Interviewer: The target is the IL-18 binding protein of Cervidpoxvirus: MIKGILIFSIIYFTAVYGKNDCVKKRDLVIHVPTKQTEETILECRGTTYFKQYGYVYWIIGDNMLVNQADKNHYSENLQIPTKKTDCYNLPEAYLTLKNITEEMKHTKISCVLVDLKTPLKETIILQNIWDCFNTSSYSLP

The starting nanobody, numbered sequentially along its chain, is: EVQLVESGGGLVQAGESLRLSCAASGSGVILGLVGWYRQPPGKQREGVAAIYLNDRTYYAESVKGRFAISKANAKNTVYLQMNSLRPEDTAVYYCKVINHLGAYWGQGTQVTVSS

Predicted complex (target, then binder):
């Protein structure tokens, strides 16, 4: 009885104070405002278990970086400091859209997470997202 | 697709320097994360240095202060300047690029440092 209690306590104690048991999670999410505004800001949030690695960046269309795009329509802030937790590095990137045209609403916008594994990519088309929110709960008067 | 070609390897004496180059080509080449890795004889491949799209760099502790990674975006080329070389730096050196299209490796270039 006493030996069994000590053995279970030791095993449990080792599991609690042993190596960090973080789940090996990698994730990438784009947050799009539900309504178009004059200055629409897209948020990309990555998660990687590689604590010293992890960077997210935006692609316009198939292969265009934001600094190669029309600055009247596309801008990004410089990479902000990466947030970290005990288990994860959490890089973020923000894309600002101004003077949004119909062409822009149908252009692929992607965010990419690079770390030490195969990259993650999430792709959106604004028109598809805003059509979902604009299919309406209200009638015109 | 991205294709990578390393160059600049060779045989040198301890204390000398070498500069490795990694030239990237293909459609949609963006140097999202570029890393240099090395495989010493009989050992597993290990990371050496990396440079991100925003020019942030990272170095393995064993090479800090001796190696410098840089890039020339106009040429889609990444460099590894290796100073104060030691026999334990002997390895095949590989370039790796990770971007929105995937992860790509070069074929490697041999660096041999004699005492």

Designer: Every structure and binding effect we discuss is a computed prediction, not a measurement.

Interviewer: The first trial is Y52A, in the binder's CDR2. Is it likely to compromise the hold on the target?

Designer: Yes, it is predicted to. Tyr52 lies against the target's Gly54 and Tyr55 and hydrogen-bonds to the Gly54 backbone, whereas alanine reaches only Tyr55. The binder's Gly32 and Leu53 gain backbone hydrogen bonds to Tyr55, but other CDR2 contacts slip. A methyl group probably cannot fill the ring's space. The starting design remains the incumbent, our best so far.

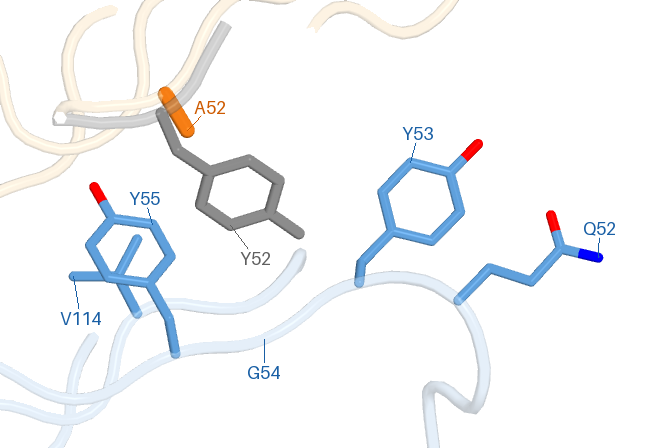
Y52A beside target Gly54 and Tyr55, with the old side chain gray, the new one orange and target residues blue. Dashes in these pictures mark polar contacts in a single prediction; some don't hold up in repeat predictions, and the text doesn't count them.

Interviewer: Can G32W, in CDR1, out-bind the incumbent?

Designer: No, it is predicted to fall far short. Gly32 only grazes the target's Tyr57 and Val114, and with tryptophan no reliable bound arrangement emerges. There may be too little room for a large ring.

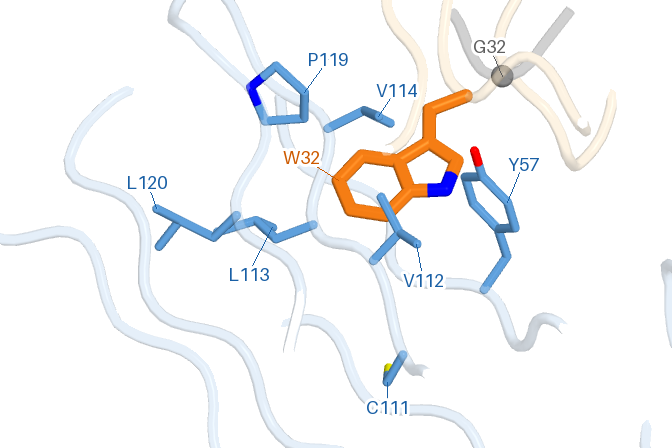
G32W laid onto the earlier design's pose, near target Tyr57, Val112 and Val114.

Interviewer: How would you rate G32K for affinity: positive, negative or null?

Designer: Strongly negative in the prediction. Again the binder cannot be placed with confidence. Lysine is flexible but still long, and brings a charge toward a hydrophobic surface. Both substitutions suggest that this position needs glycine's small size or backbone freedom.

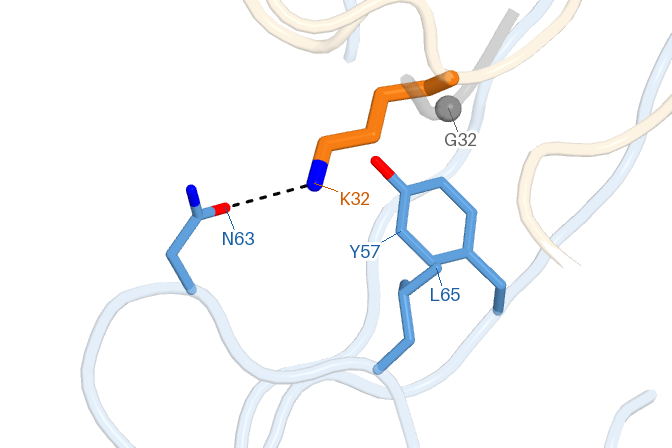
G32K with target Tyr57, Asn63 and Leu65.

Interviewer: Is Y52P+I98M expected to keep, gain or lose binding?

Designer: It is expected to lose a great deal, with no trustworthy complex. In the incumbent, Ile98 of CDR3 rests on the target's Val114, Leu116 and Pro119. Methionine keeps that greasy character, while proline removes the ring at 52 and constrains the backbone. I suspect the proline, but the pair cannot settle that.

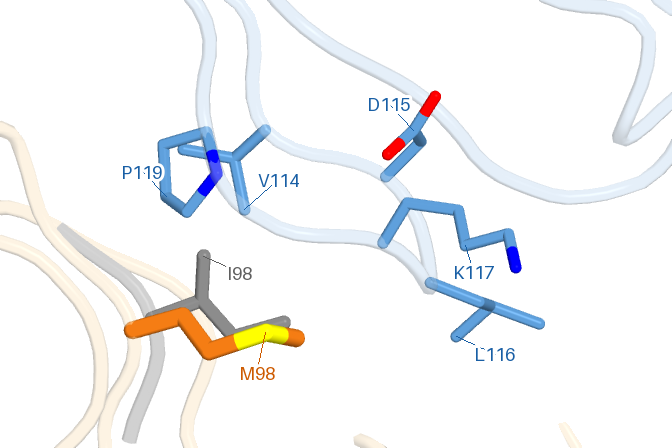
I98M with target Val114, Leu116 and Pro119.

Interviewer: Is Y58N+L101T deleterious to binding?

Designer: No, it is predicted to be advantageous, and becomes the incumbent. In CDR2, Tyr58 leans on the target's Gln52 and Tyr53. Asparagine keeps the Tyr53 contact and hydrogen-bonds to the Gln52 backbone, a plausible fit for a small amide beside a loop. In CDR3, Leu101 has no lasting contact, and threonine just brushes the target's Asn63. Either mutation could contribute.

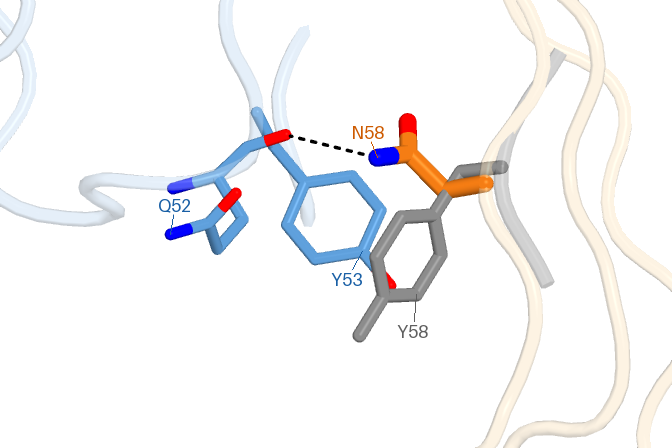
Y58N with target Gln52 and Tyr53.

Interviewer: Would L53I+N58L, both in CDR2, loosen the binder's grip?

Designer: Yes, the modelled grip weakens, so the incumbent stands. Leu53 nestles among the target's Tyr55, Tyr57 and Leu65. Isoleucine, which branches closer to the backbone, misses Tyr57. Leucine at 58 still touches Tyr53, but its side chain cannot hydrogen-bond to Gln52. Both losses may matter, and extra packing between binder Tyr52 and target Gly54 does not make up for them.

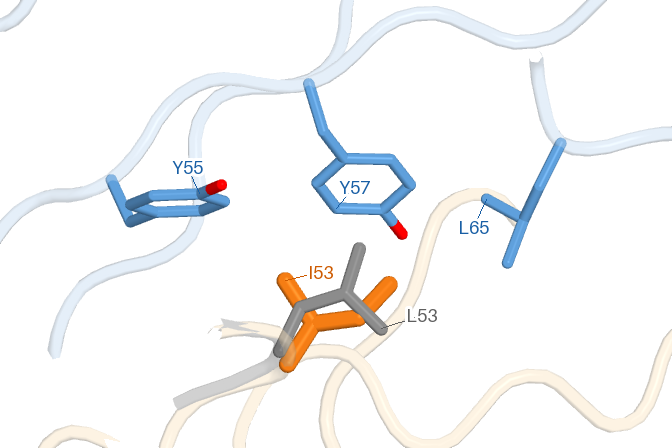
L53I with target Tyr55, Tyr57 and Leu65.

Interviewer: Can L53R+N99S beat the incumbent?

Designer: No, its predicted binding is far poorer, and its placement is uncertain. Arginine brings a charge to the hydrophobic patch that Leu53 covers, which could be costly. Asn99 in CDR3 only skims the target around Tyr57 and Val114, although I cannot exclude a role for the serine.

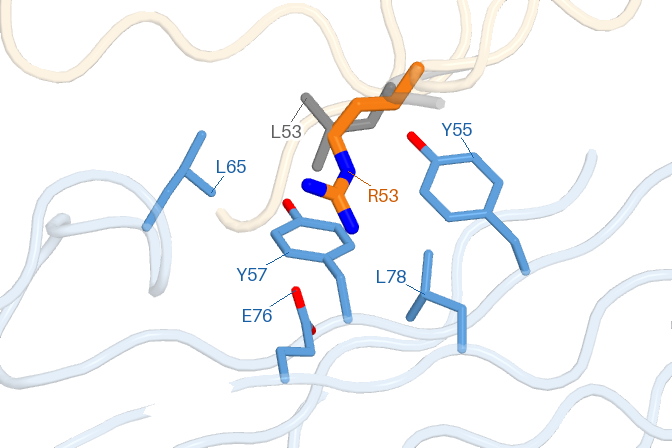
L53R with target Tyr55, Tyr57, Leu65 and Glu76.

Interviewer: Rate K96R, at the base of CDR3, for affinity.

Designer: Positive, by the prediction, and we carry it forward. Lys96 hardly reaches the target's Leu116, whereas arginine hydrogen-bonds to that residue's backbone. The charge is unchanged, so the benefit probably comes from the longer reach and broader hydrogen-bonding group. With no accompanying mutation, this gain belongs to position 96.

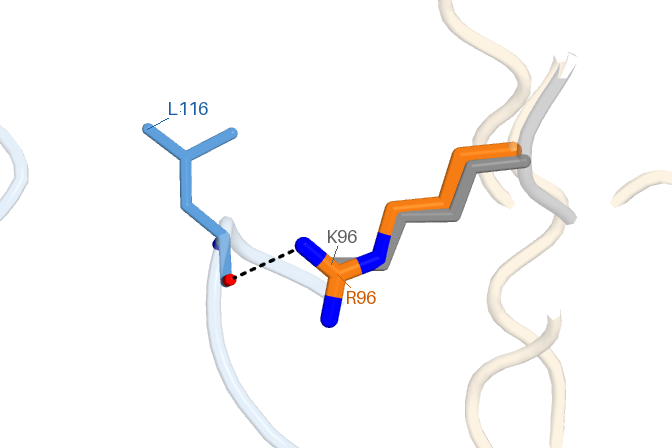
K96R with target Leu116.

Interviewer: Should G28S+Y52M keep, gain or lose binding?

Designer: It is likely to lose binding, and we drop it. In CDR1, serine turns a faint contact with the target's Asn63 into a hydrogen bond. Met52 still touches target Tyr53 and Tyr55, but gives up the packing and hydrogen bond at Gly54. The backbone bonds to Tyr55 seen with Y52A reappear, while binder Ile30 loses Tyr57, Asn54 loses Tyr55, and Arg56 loses its bond to the Gly54 backbone. The resemblance suggests that removing the ring shifts the loops.

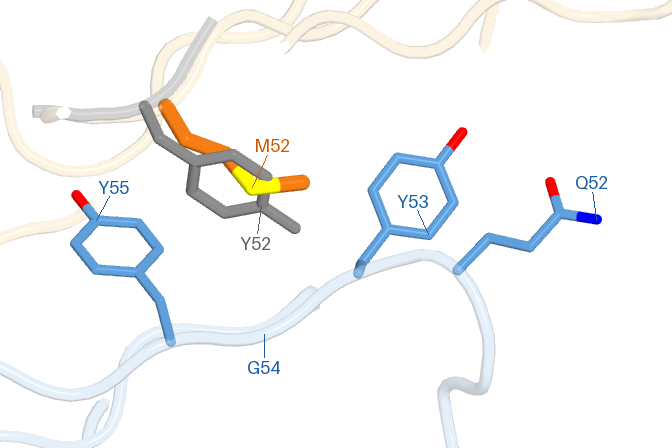
Y52M with target Tyr53, Gly54 and Tyr55.

Interviewer: Is L53A deleterious?

Designer: Yes, severely so in the prediction, which finds no dependable binding position. Alanine is presumably too short to span the target's Tyr55, Tyr57 and Leu65. This single mutation shows that the design depends on Leu53, and fits the earlier results with isoleucine and arginine.

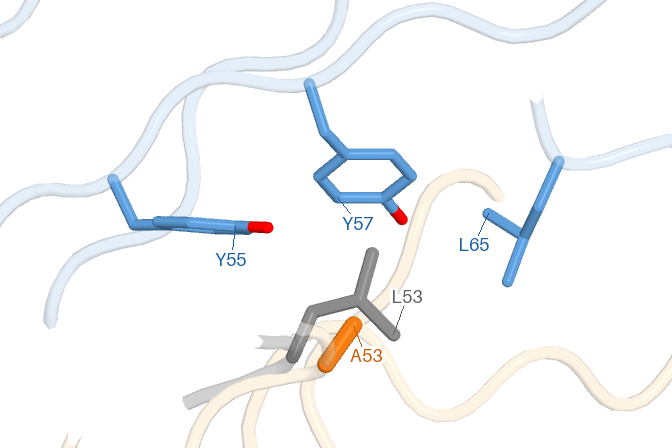
L53A with target Tyr55, Tyr57 and Leu65.

Interviewer: Is L33I+Y52F likely to compromise the hold?

Designer: Yes, the computed hold is much weaker. Isoleucine at 33, in CDR1, meets the target's Val114 and Asp115 just as leucine does. Phe52, lacking the hydroxyl, loses the hydrogen bond and here touches only Tyr53. Binder Ile30 also loses Tyr57, and Arg56 its bond to Gly54. The visible damage centres on 52, but the altered branching at 33 could be what shifts the fit.

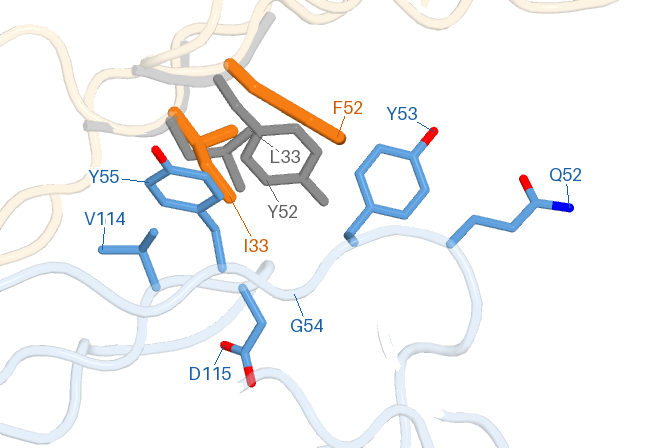
L33I+Y52F with target Tyr53, Gly54, Tyr55, Val114 and Asp115.

Interviewer: Can R56Y+I98L bind better than the incumbent?

Designer: No, it is predicted to fall short. Arg56 in CDR2 hydrogen-bonds to the target's Thr82 and the Gly54 backbone, and tyrosine trades these for packing against Ile80. Leu98 keeps Val114 and Pro119 but loses Leu116. Each mutation gives something up, so their shares are unclear.

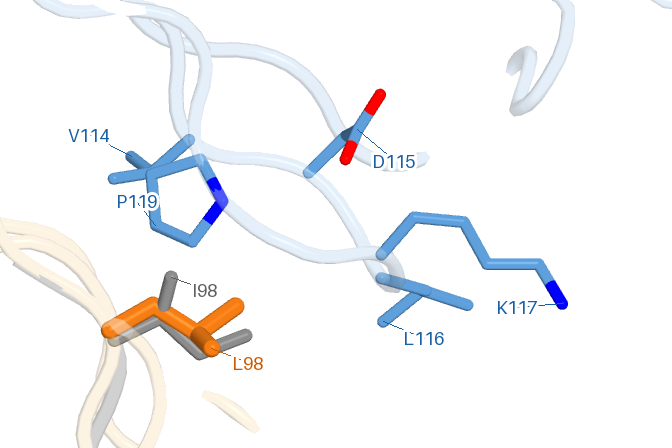
I98L with target Val114, Leu116 and Pro119.

Interviewer: Is N54A, in CDR2, positive, negative or null for affinity?

Designer: Most likely negative, by a wide margin. Asn54 sits against the target's Tyr55 and Leu78, while alanine only grazes Leu78 and Ile80. Binder Tyr52 and Arg56 both lose their hydrogen bonds to target Gly54, and Ile30 leaves Tyr57, though Arg56 picks up Ile80. Such widespread changes suggest that asparagine helps hold CDR2 in shape.

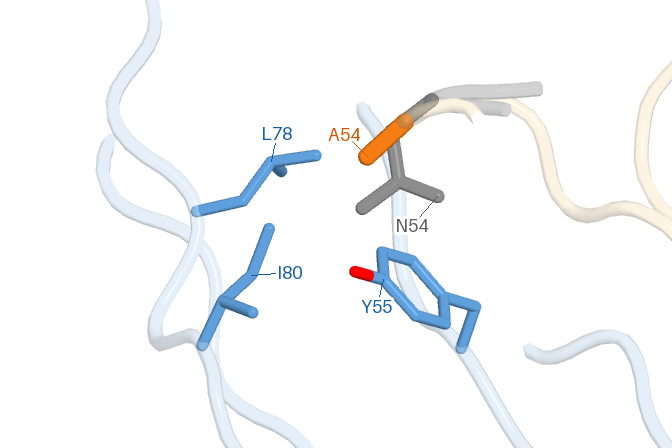
N54A with target Tyr55, Leu78 and Ile80.

Interviewer: Do you expect Y52F+I98N to keep, gain or lose binding?

Designer: It is expected to gain, and becomes the incumbent. Asn98 gives up Leu116 but stays against the target's Val114 and Pro119, and hydrogen-bonds to the backbone of Asp115 and Lys117. That loop evidently offers polar partners that an isoleucine side chain cannot use. Phe52 loses tyrosine's hydrogen bond, yet covers target Tyr53, Gly54 and Tyr55 and reaches Val114. Binder Ala50 also meets Tyr53. Since Y52F fares badly alongside L33I, its effect may depend on context, and the credit here goes to the pair.

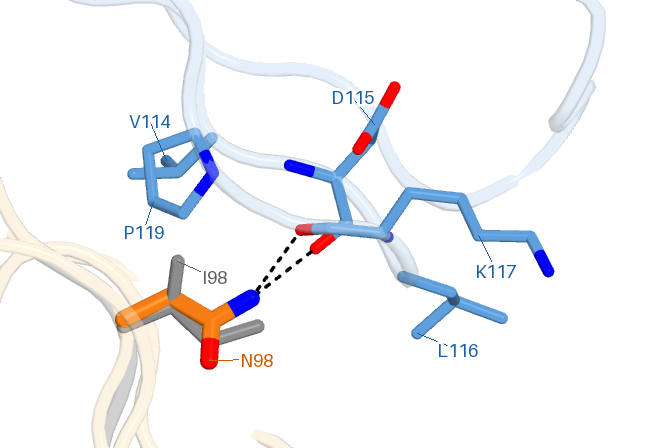
I98N with target Val114, Asp115, Lys117 and Pro119.

Interviewer: Is L33Y+N54L deleterious to binding?

Designer: Yes, the predicted harm is large, with no credible docked arrangement. Tyrosine may crowd the spot where Leu33 meets the target's Val114 and Asp115. Leucine replaces the asparagine beside target Tyr55 and, like alanine, lacks the amide that may steady CDR2. Either could be responsible.

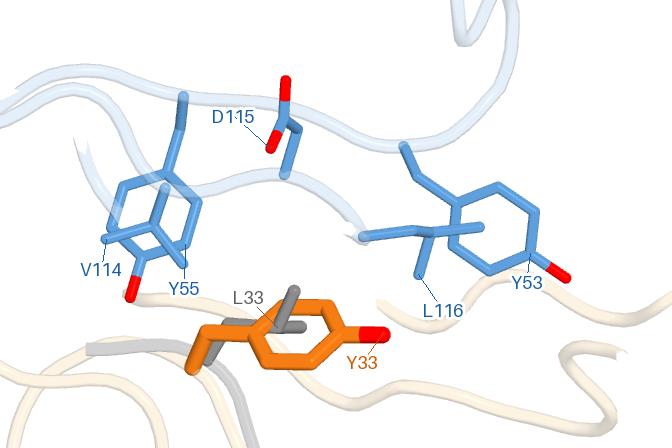
L33Y with target Tyr53, Tyr55, Val114 and Asp115.

Interviewer: Which design is best overall?

Designer: The incumbent, carrying Y52F+Y58N+K96R+I98N+L101T. It is predicted to bind far better than the starting design, with a confidently modelled interface. Its sequence is: EVQLVESGGGLVQAGESLRLSCAASGSGVILGLVGWYRQPPGKQREGVAAIFLNDRTNYAESVKGRFAISKANAKNTVYLQMNSLRPEDTAVYYCRVNNHTGAYWGQGTQVTVSS

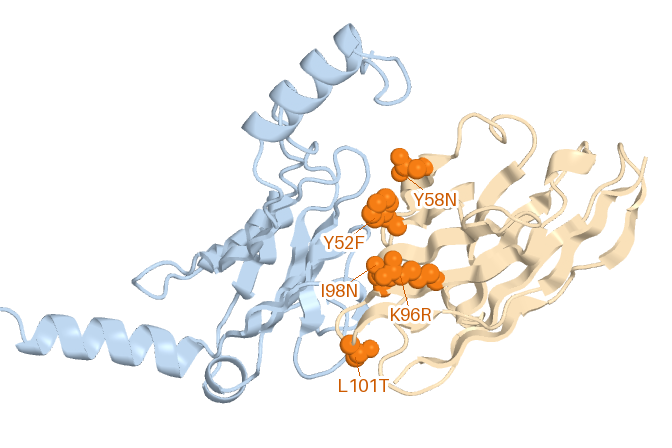
The final complex, with the target pale blue, the binder pale orange and side chains that differ from the start as orange spheres.

Interviewer: What does this target want from a binder?

Designer: The predictions favor a closely fitted hydrophobic centre. Binder Leu53 covers target Tyr55, Tyr57 and Leu65, helped by Ile30, while Leu33 meets Val114. An aromatic ring at 52 lies along target Tyr53 to Tyr55, with Asn54 beside it. His100, never varied, touches target Ile59 and Val112 and hydrogen-bonds to Tyr57, Asp62 and Asn63.

Around that centre, they favor polar side chains that reach the backbone of the target's loops: Asn58 to Gln52, Arg56 to Gly54, Arg96 to Leu116, and Asn98 to Asp115 and Lys117. Among these, only Arg96 is tested alone.

They disfavor bulk at binder position 32, loss of the ring at 52, shrinking Leu53 and replacing Asn54. On evidence from paired mutations, they also argue against charging or reshaping Leu53, changing Leu33, and trading the hydrogen bonds at 56 or 58 for hydrophobic contact.